How can an antibody grip a surface that mixes exposed hydrophobic side chains with charges and bare loop backbone? The target, a DUF6455 domain-containing protein from Rhodobacterales, poses this problem across its helices and neighbouring loops.

Target sequence: MPGDRAQDACEEWDMPGTKTLKEHDALMTRMARLVGTDLEEAELRGDLSPEMRHDMLSRCVGCSAPQDCAHFLDTTNIAESTPDYCRNGMVLMALRDI

Starting antibody Fv: VH: QVQLVQSGAEVKKPGESVKVSCKASGYTFTRDWMHWVRQAPGQGLEWMGWIDPGEDFTQYNEKFKGRVTITADKSTSTAYMELSSLRSEDTAVYYCAREEGILDYWGQGTTVTVSS VL: DIQMTQSPSSLSASVGDRVTITCKASQNILNLLAWYQQKPGKAPKLLISSASTLQSGVPSRFSGSGSGTDFTLTISSLQPEDFATYFCQQIILYPLTFGQGTKVEIK

Predicted starting complex, target first:
């Protein structure tokens, strides 16, 4: 978790602290379930390390299209793949397909 | 058609800073991340960081944190990389590269020479 | 950091030869590996994503395989335009890292 929790010195974010981390973690978890990737199982198998999960969350926080993501998740029950804007798409598909 | 056009070659002295530009066209600049990667003469490729121009959010390689600043200007669809406190080992070709899931389009490169 | 090690560092081959380049990751990267071609004075060009997915416009003589830690790029019949340096890259963890490269030279 280096670089974002203790990054208050540079103020790289528009908002203080980690308020968006919970929101993006929820979006990431919903996207995984929607495309059939079980993140908990991946963790138990050792295919999803804490470092990988941290970097996935960082990609989600840096996402260009969080509103499109939320809308997609609210209107879609199942998908064969992630939307093109999802920067975790390759990782989610890789975790699902092993 | 995606195109990334970088600013021209730079010659710098140790201790100075350099700012390289990368003008993007052929896609929606704010929808895709822009990476910076460098290559010292005869060496491999080294990732420096990325920016999301849409949210103005950045991630840096820890090796360069404190010396590198990556920015974007949405009005001109241009990304910038500034490297400060230059040393001779910073002599390299600096590339911008667009990520749409993977680094699929690269700029032509900008040669930065730091004279010792 | 994930280290990417390519073998061989260089090779000499003739037009028409089958060329195989390997890339080894220091830890499991699933299939999250890309291959690039770079000619002198030019930017890298993406050839393969997700270990085996050929990019649009890349000739079918290029193929990739592998998962986990061991990956292979194969050129089935080397052409004159294929003399270049090839790099692998992992895309699973920051910092993103590249292999040191494999130079393919004319024999």
């Amino acid at each position: 978790m280096p670089g974002d929790r203790a990054q208050d010195a540079c103020e790289e974010w528009d908002m203080p602290g980690t308020k968006t981390l919970k929101e993006h973690d929820a979006l990431m978890t919903r996207m995984a379930r929607l495309v059939g990737t079980d993140l908990e199982e991946a963790e138990l198998r050792g295919d999803l390390s804490p470092e990988m999960r941290h970097d996935m969350l960082s990609r989600c926080v840096g996402c260009s299209a969080p509103q499109d993501c939320a809308h997609f998740l609210d209107t879609t029950n199942i998908a064969e793949s992630t939307p093109d804007y999802c920067r975790n798409g390759m990782v989610l598909m890789a975790l699902r397909d092993i | 058609q995606v195109q990334l056009v970088q600013s021209g070659a730079e010659v710098k002295k140790p201790g100075e800073s350099v700012k390289v530009s990368c003008k993007a066209s052929g896609y929606t600049f704010t929808r895709d991340w822009m990476h910076w990667v460098r290559q010292a003469p005869g060496q491999g490729l080294e990732w420096m960081g990325w920016i999301d121009p849409g949210e103005d959010f950045t991630q840096y390689n820890e090796k360069f944190k404190g010396r590198v600043t990556i920015t974007a200007d949405k009005s001109t669809s241009t990304a910038y990389m500034e490297l400060s406190s230059l040393r001779s080992e910073d002599t390299a070709v600096y590339y911008c590269a667009r990520e749409e899931g993977i680094l699929d389009y690269w700029g032509q490169g900008t040669t930065v020479t730091v004279s010792s | 950091d994930i280290q990417m090690t390519q073998s061989p560092s260089s090779l000499s081959a003739s037009v028409g030869d089958r060329v195989t380049i390997t890339c080894k990751a220091s830890q499991n990267i699933l299939n999250l590996l890309a291959w690039y071609q770079q000619k002198p004075g030019k930017a890298p060009k993406l050839l393969i994503s997700s270990a085996s997915t050929l990019q649009s416009g890349v000739p079918s003589r290029f193929s990739g395989s592998g998962s986990g830690t061991d990956f292979t790029l194969t050129i089935s019949s080397l052409q004159p335009e294929d003399f270049a340096t090839y790099f692998c890259q992992q895309i699973i963890l920051y910092p993103l890292t590249f292999g040191q490269g494999t130079k393919v030279e004319i024999k």

Structures and binding outcomes here all come from computation, with nothing measured. Antibody residues are marked HC (heavy chain) or LC (light chain) and numbered sequentially along each chain; unmarked residues are the target's. Each variant is compared with the parent, the best design so far.

## LC position 31

Problem: What does LC N31W do in CDR-L1?

Solution: Predicted affinity is lower. The asparagine only grazes A94, whereas tryptophan lies against A94, D97 and I98, and LC I92 gains a backbone hydrogen bond to R59. These added contacts do not explain the loss, and the parent stays.

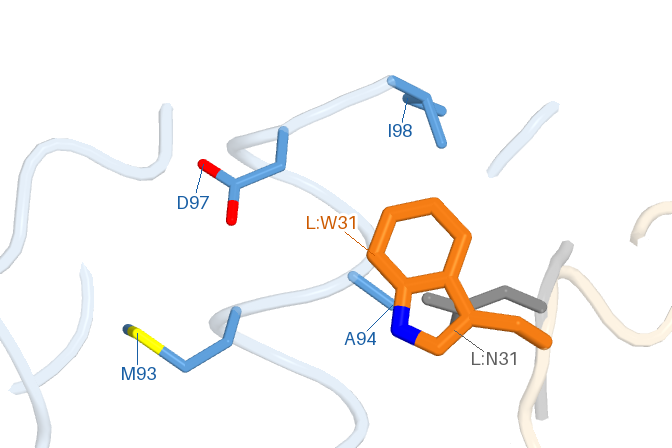
LC N31W near A94, D97 and I98, with the old side chain gray, the new one orange and target residues blue. The close-ups each come from a single predicted structure, whose polar contacts are dashed; the text counts only contacts that most of the models share.

## HC position 57

Problem: How does HC F57N fare in CDR-H2?

Solution: It is predicted to weaken binding and is dropped. Phenylalanine covers V61 and G62, but asparagine reaches only G62. A small polar amide is probably a poor partner for this nonpolar patch.

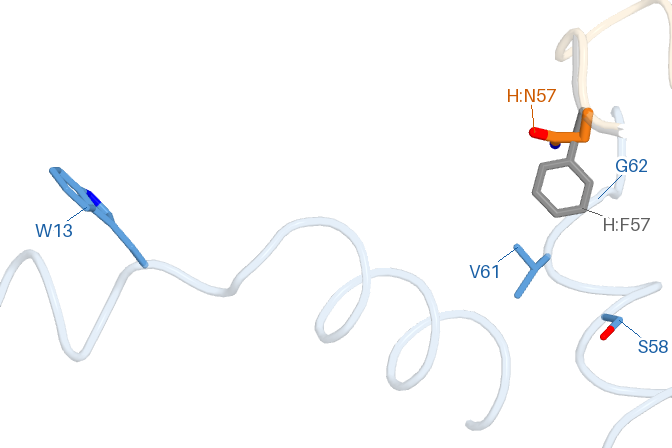
HC F57N beside S58, V61 and G62.

## HC position 101

Problem: What follows from HC G101Q in CDR-H3?

Solution: A predicted gain makes this variant the parent. Glycine scarcely reaches R87 and M90; glutamine rests against M90 and hydrogen-bonds to the D84 backbone. R87 also gains a salt bridge from HC E99 and a backbone hydrogen bond from HC E100. The long, polar-tipped side chain seems to anchor the loop.

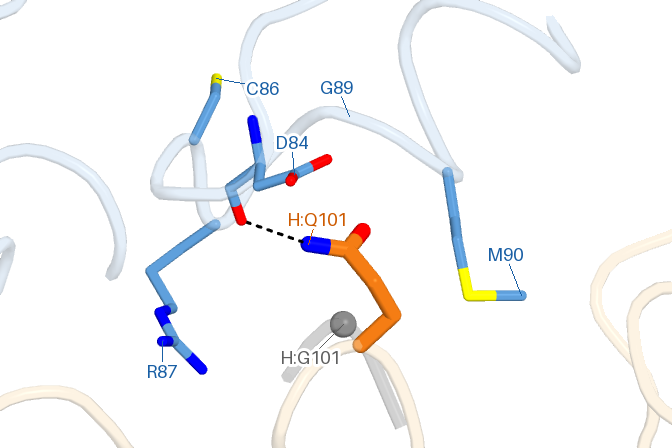
HC G101Q among D84, R87 and M90.

## LC positions 30 and 93

Problem: What happens with LC L30I/L93E, in CDR-L1 and CDR-L3?

Solution: The pair is predicted to be deleterious and is set aside. Isoleucine keeps the leucine's contacts with A94, L95 and I98. Glutamate still touches E51 but loses M52 and brings negative charge close to D55, while the HC E99 salt bridge to R87 disappears. Repulsion is a plausible cause, though neither mutation is tested alone.

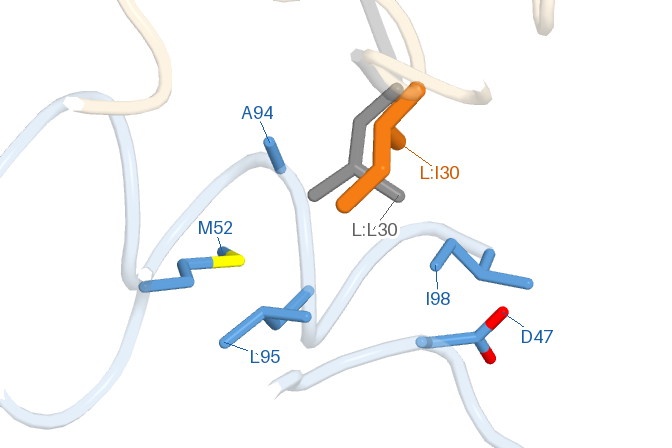
LC L30I with A94, L95 and I98.

## HC 57 and LC 32

Problem: What is the effect of HC F57I/LC L32A?

Solution: Predicted affinity is much lower, so the parent stands. Isoleucine preserves contact with V61 and G62, but alanine in CDR-L1 gives up the leucine's hold on M90, V91 and A94. The HC R31 backbone bond to R87 and the LC L93 contact with D55 also go. Uncovering the hydrophobic patch is the likelier cause, but the pairing leaves this unproven.

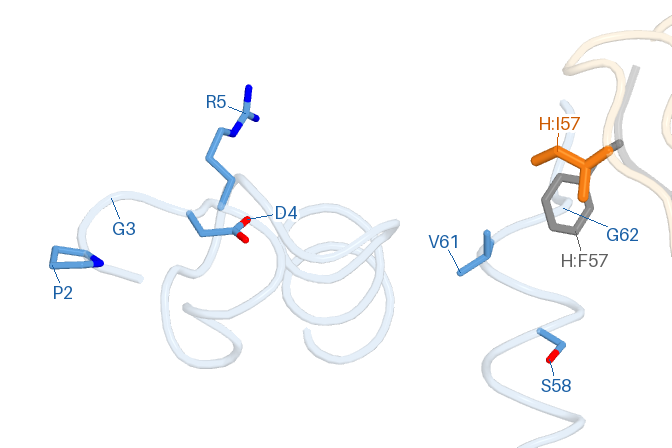
HC F57I near S58, V61 and G62.

## HC position 99

Problem: Does HC E99D, a shorter acid in CDR-H3, matter?

Solution: It is predicted to be neutral, and glutamate stays. Both residues form a salt bridge and a backbone hydrogen bond with R87, whose long, flexible side chain can presumably meet either.

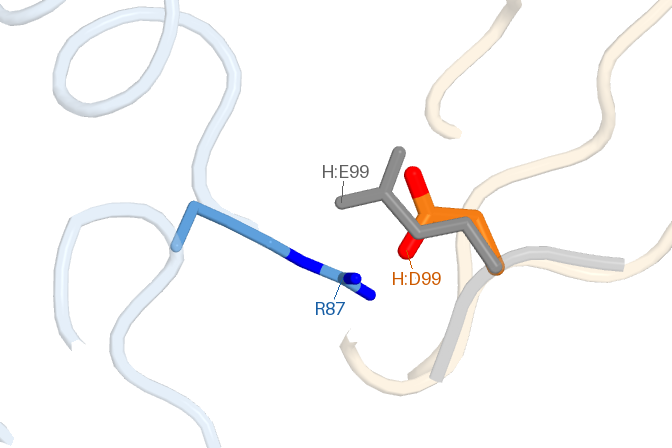
HC E99D facing R87.

## HC positions 50 and 57

Problem: How does CDR-H2 respond to HC W50T/F57L?

Solution: The result is a predicted loss, and neither mutation is kept. Tryptophan brushes S58 and G62, while threonine makes no lasting contact; leucine retains V61 but loses phenylalanine's contact with G62. HC Q101 gains a hydrogen bond to the M90 backbone, but R87 loses its HC D32 salt bridge and backbone bonds from HC E99 and HC E100. The smaller side chains may let the antibody shift.

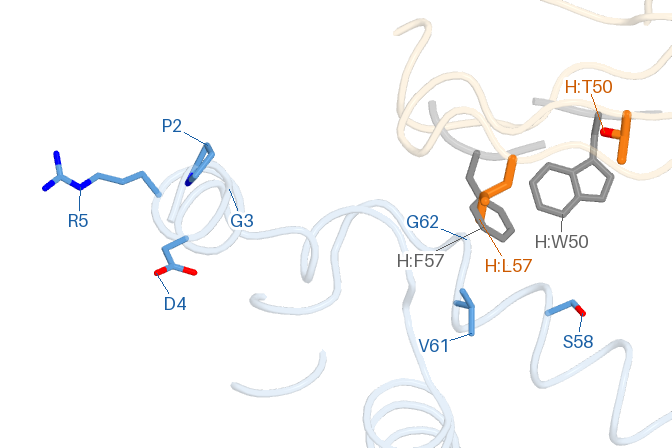
HC W50T/F57L around S58, V61 and G62.

## HC 57 and LC 93

Problem: What comes of HC F57L/LC L93V?

Solution: Together they are predicted to weaken binding and are discarded. HC L57 again lacks the G62 contact, and valine keeps E51 and M52 but loses D55. HC Q101 trades the D84 backbone for that of M90, and R87 loses its bonds with HC D32 and HC E100. Similar losses in both HC F57L variants implicate that mutation without isolating it.

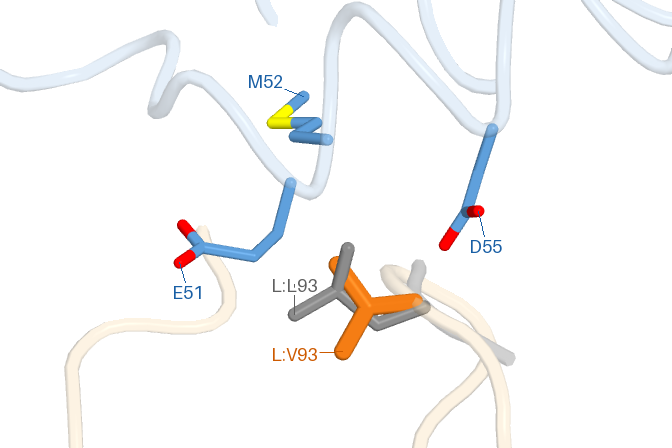
LC L93V beside E51, M52 and D55.

## LC position 30

Problem: What does a positive charge, LC L30K, do in CDR-L1?

Solution: Predicted affinity is lower, so leucine remains. Lysine forms a salt bridge with D47 but abandons A94, L95 and I98. The HC E99 bridge to R87 and the LC L93 contact with D55 also vanish. An exposed ion pair probably cannot repay the lost hydrophobic burial.

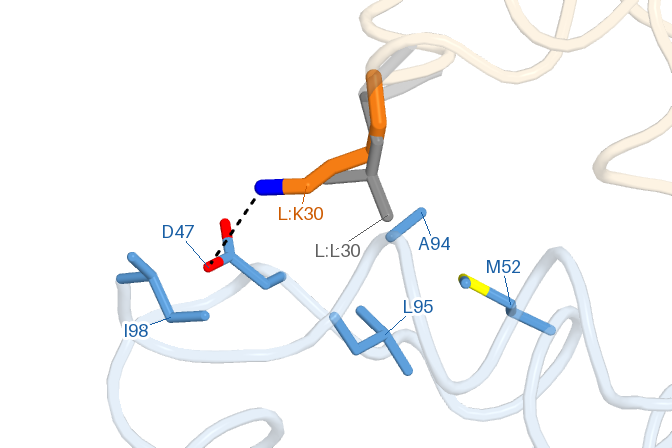
LC L30K with D47, A94, L95 and I98.

## HC 55 and LC 93

Problem: How does HC E55N/LC L93H compare with the parent?

Solution: Predicted affinity is about the same, and the parent is retained. Where the CDR-H2 glutamate skims C63 and S64, asparagine touches S64 and hydrogen-bonds to the G62 and C63 backbone. However, HC W33 loses its bond to G62, and histidine keeps E51 and M52 but loses D55. Gains and losses may cancel.

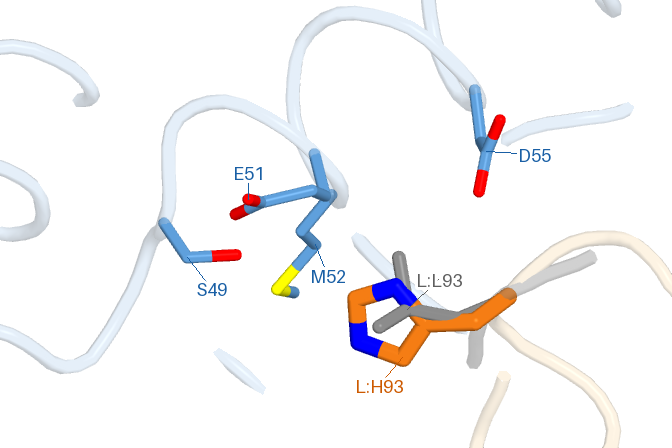
LC L93H near E51, M52 and D55.

## HC positions 55 and 56

Problem: What does removing CDR-H2 acids with HC E55Y/D56N do?

Solution: The pair is predicted to be neutral and is not adopted. Tyrosine extends beyond glutamate's light touch, lying against S64 and P66 and hydrogen-bonding to Q67. Neither residue at HC 56 engages the target steadily. Why the new contacts bring no benefit is unclear.

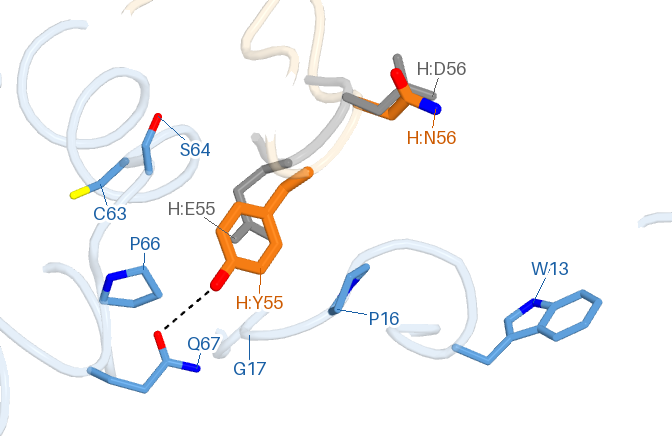
HC E55Y/D56N near S64, P66 and Q67.

## HC position 54

Problem: What changes with HC G54S in CDR-H2?

Solution: Predicted binding is essentially unchanged, and glycine stays. Both residues merely graze S64, so the added hydroxyl appears to find no useful partner.

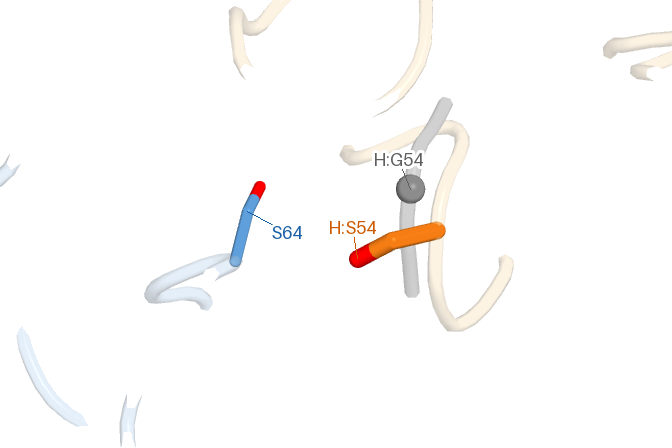
HC G54S next to S64.

## HC position 33

Problem: How does HC W33F play out in CDR-H1?

Solution: It is predicted to strengthen binding and joins the parent. Phenylalanine keeps tryptophan's contacts with R59, G62 and R87 but cannot hydrogen-bond to the G62 backbone. Also lost are the HC R31 and HC E99 links to R87 (a backbone bond and a salt bridge, respectively) and the LC L93 contact with D55. HC W50 now meets R59, so the smaller ring may allow a closer fit that outweighs these losses.

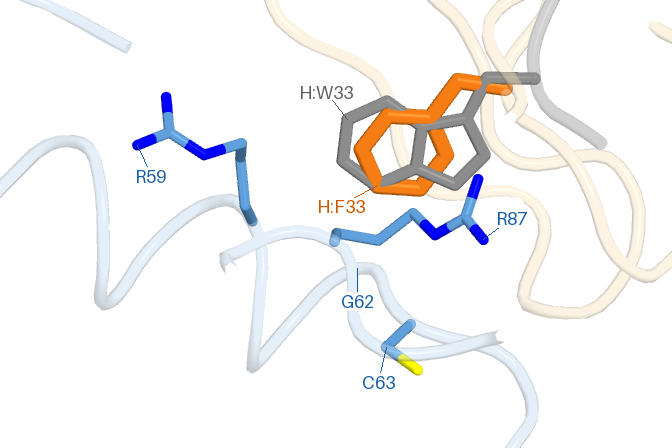
HC W33F among R59, G62 and R87.

## LC position 30 again

Problem: What does an aromatic ring, LC L30F, do here?

Solution: The mutation is predicted to be neutral, so leucine is kept. Phenylalanine holds L95 and I98 and exchanges A94 for D47 and M52. The patch seems to accept either hydrophobic shape.

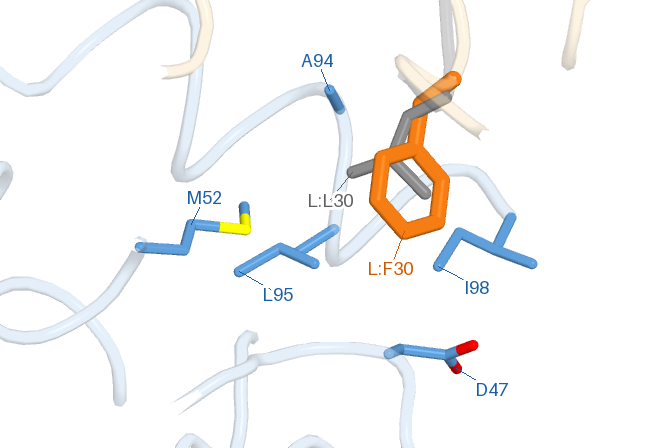
LC L30F with D47, M52, L95 and I98.

## HC positions 52 and 55

Problem: What results from HC D52S/E55V in CDR-H2?

Solution: Predicted affinity is higher, and both mutations are carried forward. Aspartate touches G62 and S64 and hydrogen-bonds to the S64 backbone; serine sits against G62 and bonds to its backbone instead. Valine adds G62 to glutamate's S64 contact, while HC F57 leaves G62 and gains P16 and S58. Smaller, uncharged residues may be easier to bury against this loop, though the credit cannot be divided.

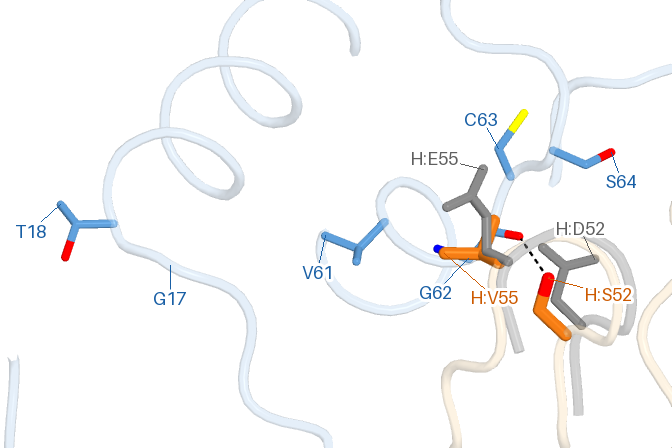
HC D52S/E55V beside G62, C63 and S64.

## The resulting design

The best design carries HC W33F/D52S/E55V/G101Q with the LC unchanged. It shows a large predicted gain over the start, and its interface is modelled with confidence.

Final sequence: VH: QVQLVQSGAEVKKPGESVKVSCKASGYTFTRDFMHWVRQAPGQGLEWMGWISPGVDFTQYNEKFKGRVTITADKSTSTAYMELSSLRSEDTAVYYCAREEQILDYWGQGTTVTVSS VL: DIQMTQSPSSLSASVGDRVTITCKASQNILNLLAWYQQKPGKAPKLLISSASTLQSGVPSRFSGSGSGTDFTLTISSLQPEDFATYFCQQIILYPLTFGQGTKVEIK

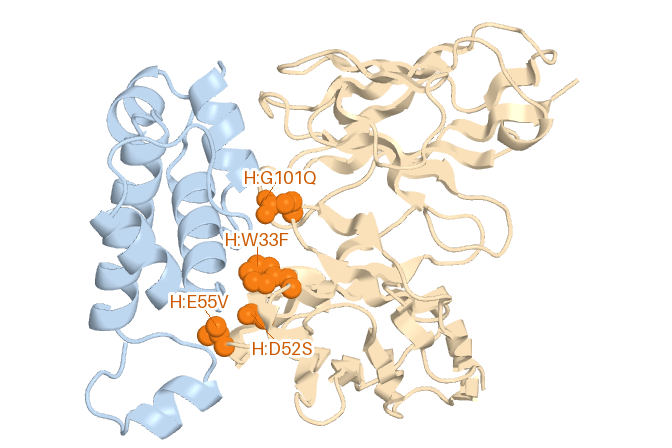
The final complex, with the target pale blue, the binder pale orange and side chains that differ from the start as orange spheres.

## What this target wants

The predictions favor hydrophobic cover for the helix bearing M90, V91, A94 and L95, supplied by LC L30, LC L32, LC I91 and HC I102. LC 30 accepts leucine or phenylalanine. On the other helix, LC I92 and LC L93 meet M52, and LC Y94 engages D55 and R59.

Around S58 to G62, they favor aromatics: phenylalanine at HC 33 and HC 57, alongside HC W50. Beside G62 and S64, the small, uncharged pair HC S52 and HC V55 is preferred. The loop from D84 to R87 suits polar partners, with HC Q101 bonding to its backbone, HC D32 pairing with R87, and HC E99 and HC E100 adding backbone bonds.

The predictions disfavor tryptophan at LC 31, lysine at LC 30 and asparagine at HC 57. With less certainty, since these mutations come in pairs, they also argue against shrinking LC L32 or placing an acid at LC 93 near D55. Extra contacts alone do not ensure a predicted gain.